# Side chains at the interface of a minibinder and a cAMP-binding domain

The surface covered by this 83-residue helical minibinder was mostly helical too, rich in leucine and isoleucine, with charged residues, strands and loops alongside. It belonged to a Bacteroidota cAMP-binding domain, of the kind found in CRP and in regulatory subunits of cAMP-dependent protein kinases.

Target: MFAVINDYVSRCANFSPDDLAVFNRLLKAKSVKRKQLLLRQGEVCDFEAYIVKGCIRTYYIDENGSEVILQFAVEDWWVSDIGSFHEHKPSLLYIEAMEDSELLTLNPSRKEELLAKVPKFERVFRLMVQRHLSALEHRLIRTIAQTAEERYLEFVRQYPKIVLRVPQHYIASYLGMTPEFLSKVRKRLATRKD

Starting binder: MSEEESEEDREMKKKAEELLEEFREALSKVDGGNVSKTLLVMYEFLRKLQAAERKEKDGTLFRHLSQLMRKDPRFRSFFERVN

The two are predicted to dock like this:
């Protein structure tokens, strides 16, 4: 269970076996079932979760009652409501397992203990948040600069495992298009028109 | 092309200017370097872009927005590591 997360953090900084032992002791394993919510709107998010196995979506419900998907996360990613976690305020978001998932979690007090005992983990969490920011910045630029077809092709190229694991209407929501329009885009691309 | 600017094109340029100003204003309320709050503002802006695209459908709005953001030193500076 800890091998994959220990590999992740070791890509961020050098850790001794003792450092990793402290880290592993402070993690809490959590199994969640497909469609189980990890976070509901109005709750304070008390976790930062590393995905050992599975697929998680983060979304909110807009004024019209529609689910608007902000993020898909799969193995080797972290999921949380960063604002709610750090500020201890109610979340506006839902975090839901799209399939049976295995997670390793830190709550605020265990994260503080980790940072006190092994300060090098500050770099790990900084890089984690920077990775999320970079991904969102690229997504904003692509949304502005690319056609719907280009966004779908880029999504498939970057996240081939997600394409196979989530319903197409969630992908449409993520890309900012209707399911009907995405279906038309996919049909055109399948015919390979130049 | 440039000699025949349509009323619809001018309307889309105005809408792009309005969206960018809203984004600029939201960013101005965030402490510099607060990555978490910056992420939230960027998620809200993304939501507005997706809603606008569903209504407009021809890409003219986003072409104007792209041009405005690339030429604005304040936004270029803010997004410099992406571009």
């Amino acid at each position: 269970m800890f091998a994959v997360i220990n590999d992740y953090v070791s890509r961020c900084a050098n850790f001794s076996p003792d450092d990793l032992a402290v880290f592993n002791r402070l993690l809490k394993a959590k199994s969640v079932k497909r469609k189980q919510l990890l976070l509901r709107q109005g709750e304070v998010c008390d976790f930062e979760a590393y995905i050992v196995k599975g697929c998680i979506r983060t979304y909110y419900i807009d004024e019209n009652g529609s689910e608007v998907i902000l993020q898909f996360a799969v193995e080797d990613w972290w999921v949380s409501d960063i604002g709610s976690f750090h500020e201890h305020k109610p979340s506006l978001l839902y975090i839901e397992a799209m399939e049976d998932s295995e997670l390793l979690t830190l709550n605020p007090s265990r994260k503080e203990e980790l940072l006190a005992k092994v300060p090098k983990f500050e770099r790990v969490f900084r890089l984690m948040v920077q990775r999320h920011l970079s991904a969102l910045e690229h997504r904003l630029i692509r949304t502005i600069a690319q056609t719907a077809e280009e966004r779908y092709l880029e999504f498939v190229r970057q996240y081939p495992k997600i394409v196979l694991r989530v319903p197409q209407h969630y992908i449409a929501s993520y890309l900012g298009m209707t399911p009907e329009f995405l279906s038309k885009v996919r049909k055109r691309l399948a015919t390979r028109k130049d | 092309m440039s000699e025949e600017e349509s009323e619809e094109d001018r309307e889309m340029k105005k809408k792009a200017e309005e969206l960018l100003e809203e984004f600029r204003e939201a960013l101005s309320k965030v402490d510099g370097g607060n990555v978490s709050k910056t992420l939230l503002v960027m998620y809200e802006f993304l939501r507005k872009l997706q809603a606008a695209e569903r209504k407009e459908k021809d890409g003219t709005l986003f072409r104007h927005l792209s041009q405005l953001m690339r030429k604005d030193p304040r936004f270029r500076s803010f997004f410099e590591r992406v571009n």

All structures and changes in binding described here came from computation, not experiment. Each candidate carried substitutions in the binder and was compared with the current lead, initially the starting design.

## Glutamine in place of Met42, phenylalanine in place of Glu53

In the binder's second helix, Met42 rested on target Leu133, Leu136, Glu137 and Leu140, while Glu53 formed a salt bridge with target Arg151. The pair was expected to hurt binding badly. No reliable complex emerged, and neither substitution could yet be blamed individually.

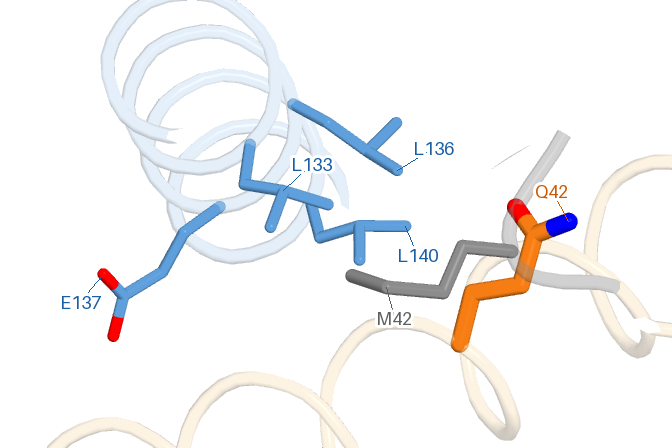
Glutamine in place of Met42 near target Leu133, Leu136, Glu137 and Leu140, with the old side chain gray, the new orange and target residues blue. In every panel, a dashed line is a polar contact in that particular model; the text counts only contacts that most of the models share.

## Glutamate in place of Lys37

Lys37, also in the second helix, paired with target Glu87. Reversing its charge was expected to make little difference, and the lead stood. Two negative charges now sat close together, but binder Arg54 gained a salt bridge to target Asp62, perhaps compensating.

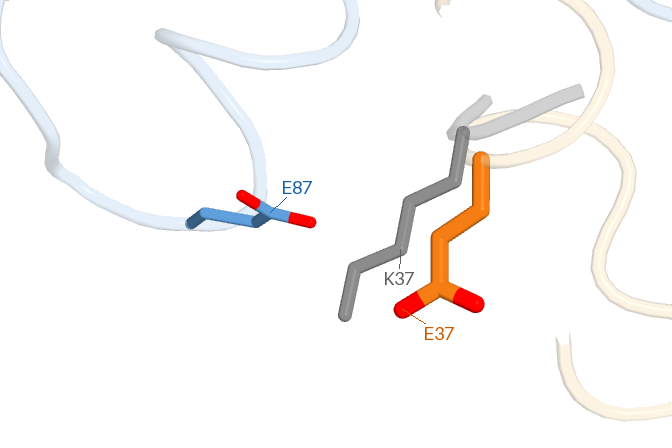
Glutamate in place of Lys37, with target Glu87.

## Lysine in place of Arg54, leucine in place of Phe78

Arg54 only grazed target Gly176, and Phe78, in the fourth helix, had no lasting contact. Together the substitutions were expected to help, and this candidate became the current lead. Lys54 paired with target Asp62, and Leu78 settled against target Glu137 and Ile141. Either the charge pairing or the added packing could have been responsible.

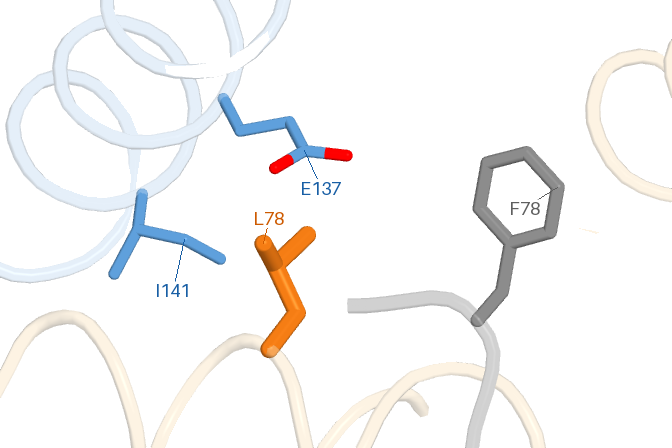
Leucine in place of Phe78, with target Glu137 and Ile141 and the old binder overlaid on the new pose.

## Serine in place of Lys37, leucine in place of Phe45

In this lead, Lys37 hardly reached target Glu87, while Phe45 lay against target Leu140. Predicted binding stayed about level, and neither substitution was kept. Ser37 made no stable contact and Leu45 only brushed Leu140, though binder Tyr43 gained a hydrogen bond to target Gln71. Position 37 again appeared to matter little.

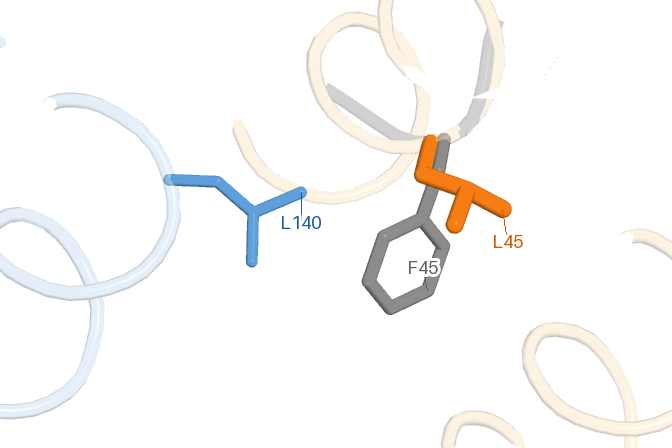
Leucine in place of Phe45, with target Leu140.

## Phenylalanine in place of Glu53

Glu53 still held its salt bridge to target Arg151. On its own, this substitution was expected to hurt greatly, and it was discarded. The ring met target Thr143 and Gly176, but probably suited the charged neighborhood poorly. It might alone have accounted for the first candidate's result.

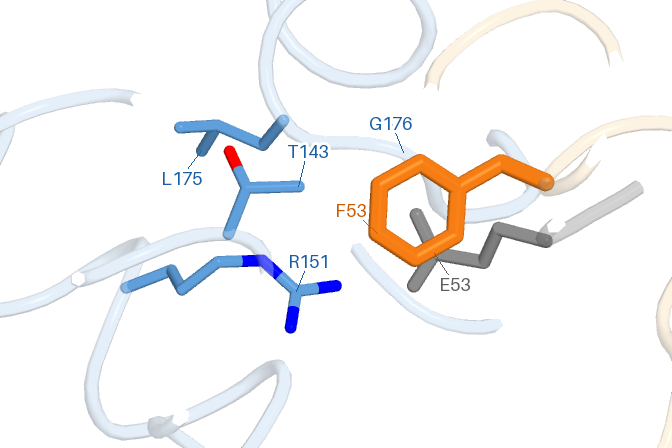
Phenylalanine in place of Glu53, with target Thr143, Arg151, Leu175 and Gly176.

## Glycine in place of Tyr43

Tyr43 leaned on target Leu70 and Leu136 from the second helix. Removing its side chain was expected neither to help nor to hurt, so the lead remained. Gly43 scarcely met Leu136, but binder Leu46 now packed there, possibly covering the loss.

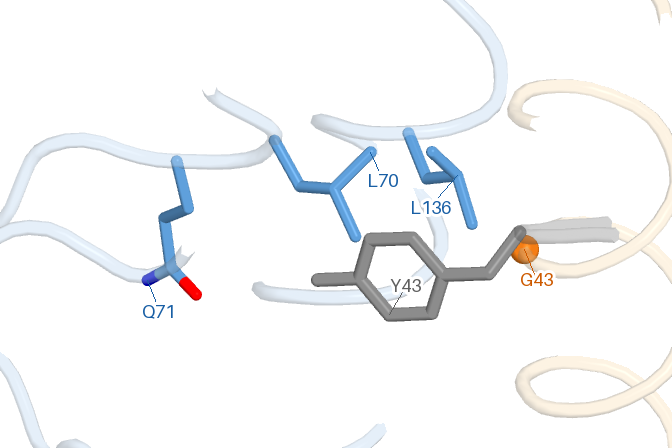
Glycine in place of Tyr43, with target Leu70, Gln71 and Leu136.

## Leucine in place of Glu53, valine in place of Leu78

Glu53 paired with target Arg151, and Leu78 touched target Glu137 and Ile141. The combination was expected to hurt severely and was dropped. It gave no trustworthy pose. Another nonpolar residue at 53 was the natural suspect, although the shorter valine may have contributed.

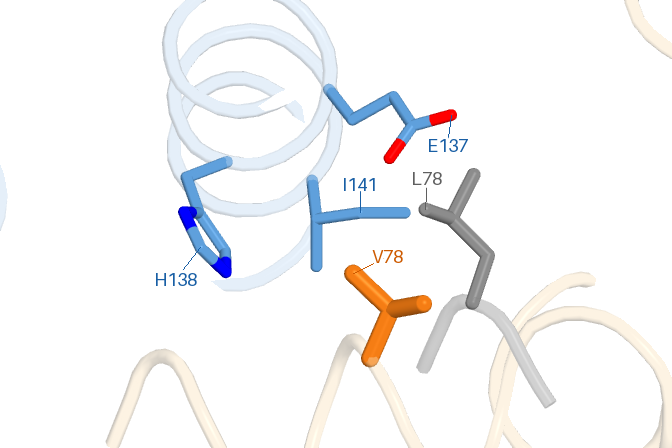
Valine in place of Leu78, with target Glu137, His138 and Ile141.

## Phenylalanine in place of Leu65

Leu65, in the third helix, sat against target Ile144. A large loss of binding was predicted, and leucine stayed. The complex could not be modelled with confidence; the rigid, bulkier ring may have crowded the interface or the binder's own core.

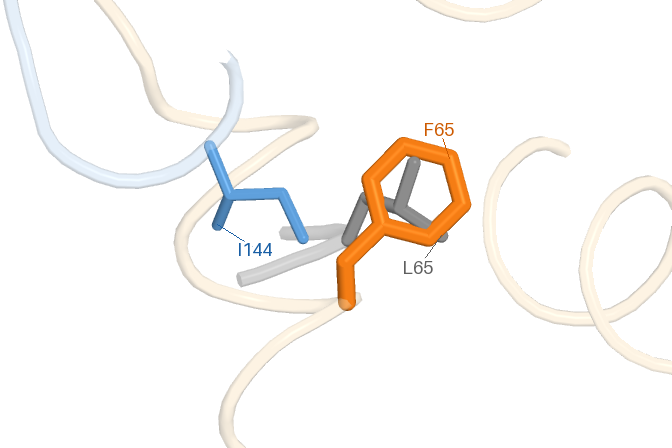
Phenylalanine in place of Leu65, with target Ile144.

## Aspartate in place of Val35, lysine in place of Ala51

Along the second helix, Val35 contacted target Val129 and Leu133, while Ala51 had no regular partner. This pair was expected to help and was carried forward. Asp35 hydrogen-bonded to target Gln130 while still touching Leu133, and Lys51 reached target Glu63 in a salt bridge. Both plausibly matched polar groups at the rim, but their effects were not separated.

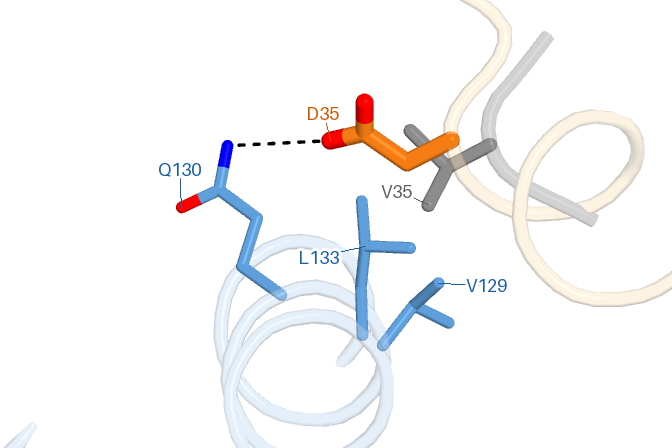
Aspartate in place of Val35, with target Val129, Gln130 and Leu133.

## Serine in place of Arg47, tyrosine in place of Val82

Arg47 lay across target Tyr60 and Leu70, and Val82, in the fourth helix, met target His138 and Ile141. These substitutions were expected to hurt and were not kept. Ser47 hydrogen-bonded to Tyr60, and Tyr82 to target Ser134 and Glu137. However, binder Asp35, Leu39 and Leu40 each lost a contact, suggesting that the new bonds cost some fit elsewhere.

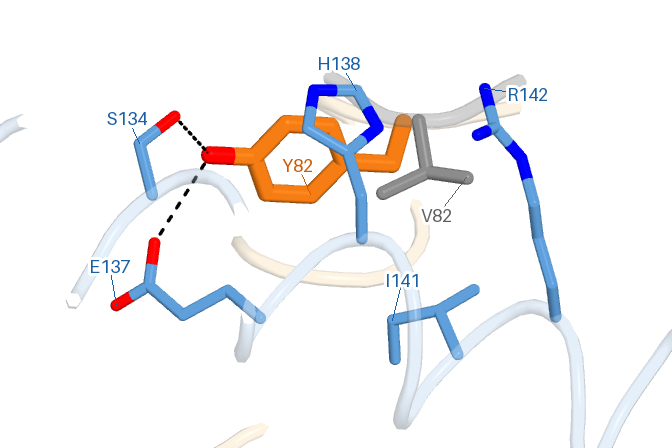
Tyrosine in place of Val82, with target Ser134, Glu137, His138, Ile141 and Arg142.

## Histidine in place of Lys55, tryptophan in place of Ser66

Lys55 lightly touched target Glu63, as Ser66 in the third helix did target Ile144 and Ala145. The changes were expected to hurt heavily, leaving the lead in place. His55 had no consistent contact, while Trp66 packed against Ile144 and Ala145. These contacts did not explain so large a loss.

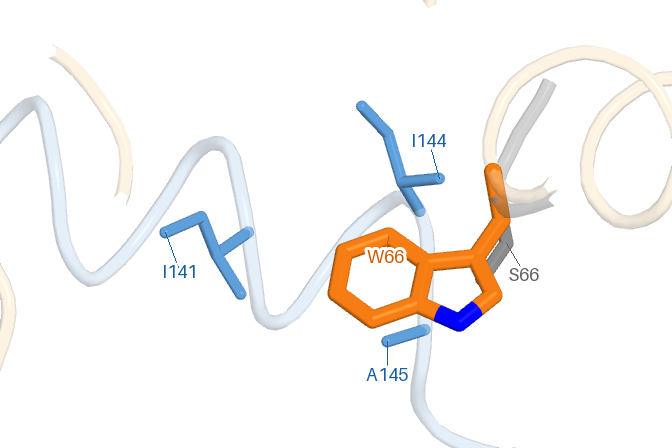
Tryptophan in place of Ser66, with target Ile141, Ile144 and Ala145.

## Isoleucine in place of Ser36

Ser36, early in the second helix, made only glancing contact with target Ile82 and Val129. Isoleucine was expected to help, giving a new lead. It nestled against target His86 and Val129, probably burying nonpolar surface that the small, polar serine had left open. Binder Gln50 also gained a hydrogen bond to target Tyr60.

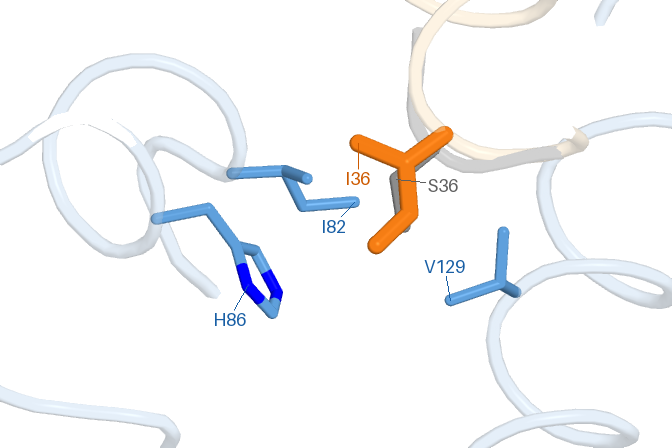
Isoleucine in place of Ser36, with target Ile82, His86 and Val129.

## Isoleucine in place of Leu39, threonine in place of Met42

Leu39 covered target His132, Leu133 and Leu136, beside Met42 and its patch from target Leu133 to Leu140. No real change in binding was expected, and the pair was set aside. Ile39 kept those contacts and added target Val129, whereas Thr42 retained only Leu136. Methionine's reach seemed dispensable, unless isoleucine had offset its loss.

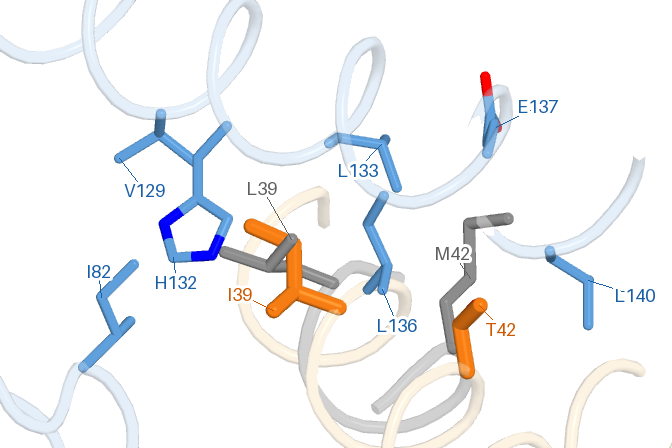
Isoleucine in place of Leu39 and threonine in place of Met42, with target Ile82, Val129, His132, Leu133, Leu136, Glu137 and Leu140.

## Valine in place of Leu39

Leu39 again started against target His132, Leu133 and Leu136. Valine was expected to hurt, so leucine remained. The new side chain lost His132, and binder Leu46 lost target Leu140. One carbon smaller than leucine or isoleucine, valine probably underfilled the site.

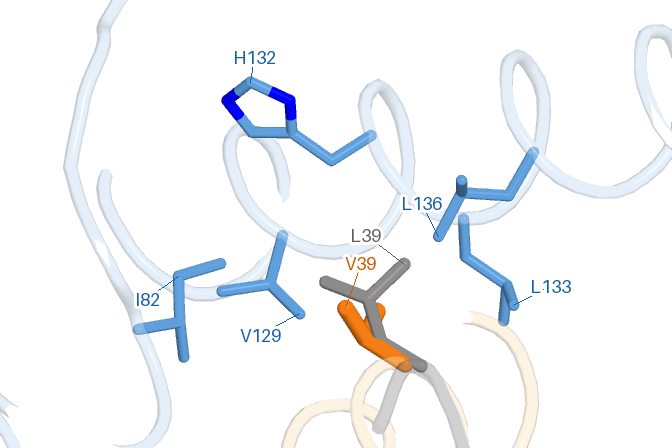
Valine in place of Leu39, with target Ile82, Val129, His132, Leu133 and Leu136.

## Isoleucine in place of Met42, phenylalanine in place of Leu65

Met42 spanned target Leu133, Leu136, Glu137 and Leu140, and Leu65 met target Ile144. Predicted binding fell sharply, and the lead was unchanged. Ile42 kept Leu136 and Glu137, and Phe65 still touched Ile144, but binder Glu53 lost its salt bridge and Gln50 lost hydrogen bonds. Given its earlier result alone, Phe65 was the likelier cause.

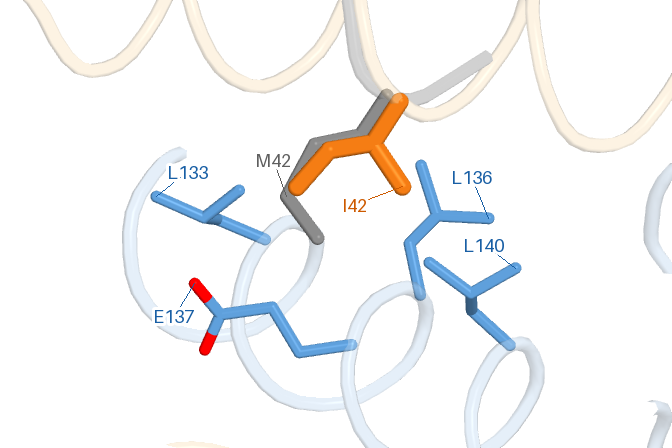
Isoleucine in place of Met42, with target Leu133, Leu136, Glu137 and Leu140.

## Serine in place of Met42, glutamine in place of Glu53

Met42 held the same patch, while Glu53 paired with target Arg151 and touched target Gly176. The two substitutions were expected to help, and the candidate took over as lead. Ser42 contacted only target Leu136, Gln53 merely skimmed Arg151 and its surroundings, and binder Leu49 gained target Thr143. The thinner contacts did not explain the gain, but they suggested that position 53 needed polarity more than a salt bridge.

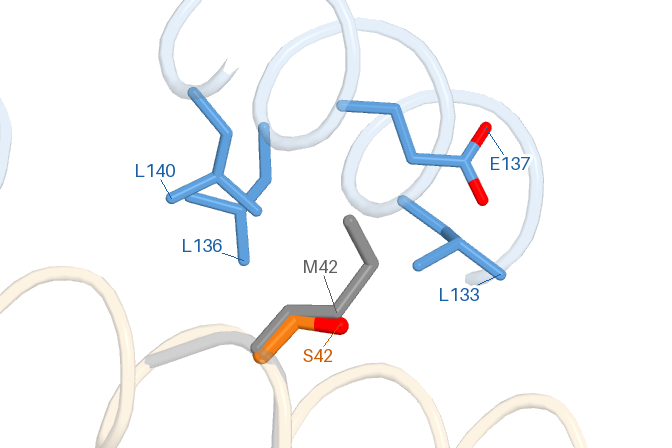
Serine in place of Met42, with target Leu133, Leu136, Glu137 and Leu140.

## Glutamine in place of Ser66, leucine in place of Val82

Ser66 brushed target Ile144 and Ala145, and Val82 rested on target His138 and Ile141. Binding was expected to be much the same, and neither change was adopted. Gln66 packed more fully, and Leu82 traded His138 for target Arg142, apparently with little net benefit.

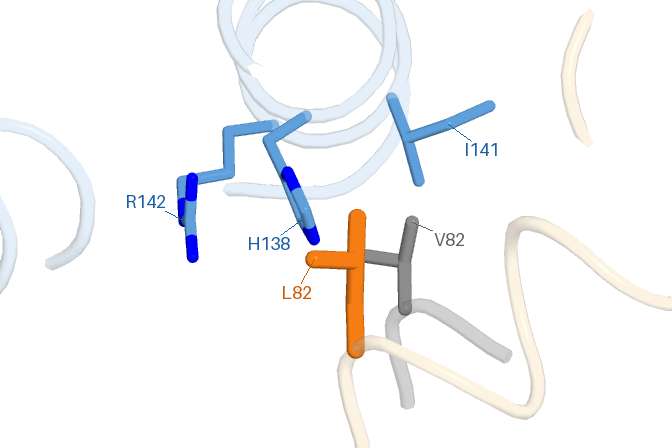
Leucine in place of Val82, with target His138, Ile141 and Arg142.

## The best design and what the target asked of it

The best design carried Asp35, Ile36, Ser42, Lys51, Gln53, Lys54 and Leu78. Its interface was confidently modelled, and it was predicted to bind far better than the start.

Final binder: MSEEESEEDREMKKKAEELLEEFREALSKVDGGNDIKTLLVSYEFLRKLQKAQKKEKDGTLFRHLSQLMRKDPRFRSLFERVN

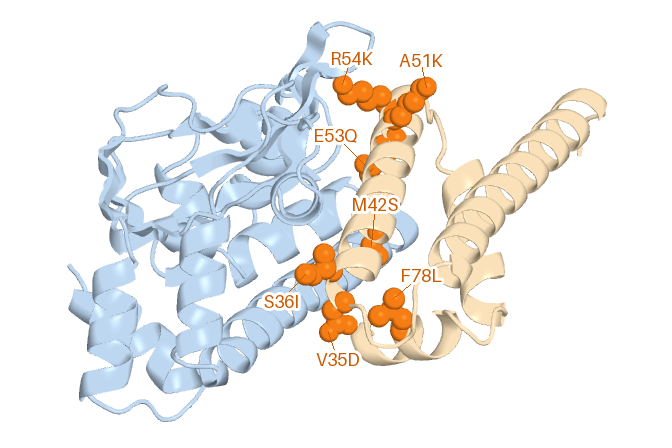
The final complex, with the target pale blue, the binder pale orange and side chains that differ from the start as orange spheres.

The predictions favored nonpolar side chains along the target helix running from Val129 to Ile144. Binder Ile36 and Leu39 covered one end; Phe45, Leu46 and Leu49 lay around target Leu140 and Ile144; and Leu65, Met69, Leu78, Phe79 and Val82 met target Ile141 or Ile144. Of these, Ile36, Leu39 and Leu65 had support from single substitutions.

At the rim, the favored designs had polar partners: binder Asp35 for target Gln130, Gln50 for target Tyr60, and Lys51 and Lys54 for target Glu63 and Asp62. Binder position 37 was tolerant, and 42 and 43 accepted small residues.

The predictions argued against a nonpolar residue at binder position 53, phenylalanine at 65 and valine at 39, and against the pairs His55 with Trp66 and Ser47 with Tyr82. Added contacts alone were no guarantee of better predicted binding.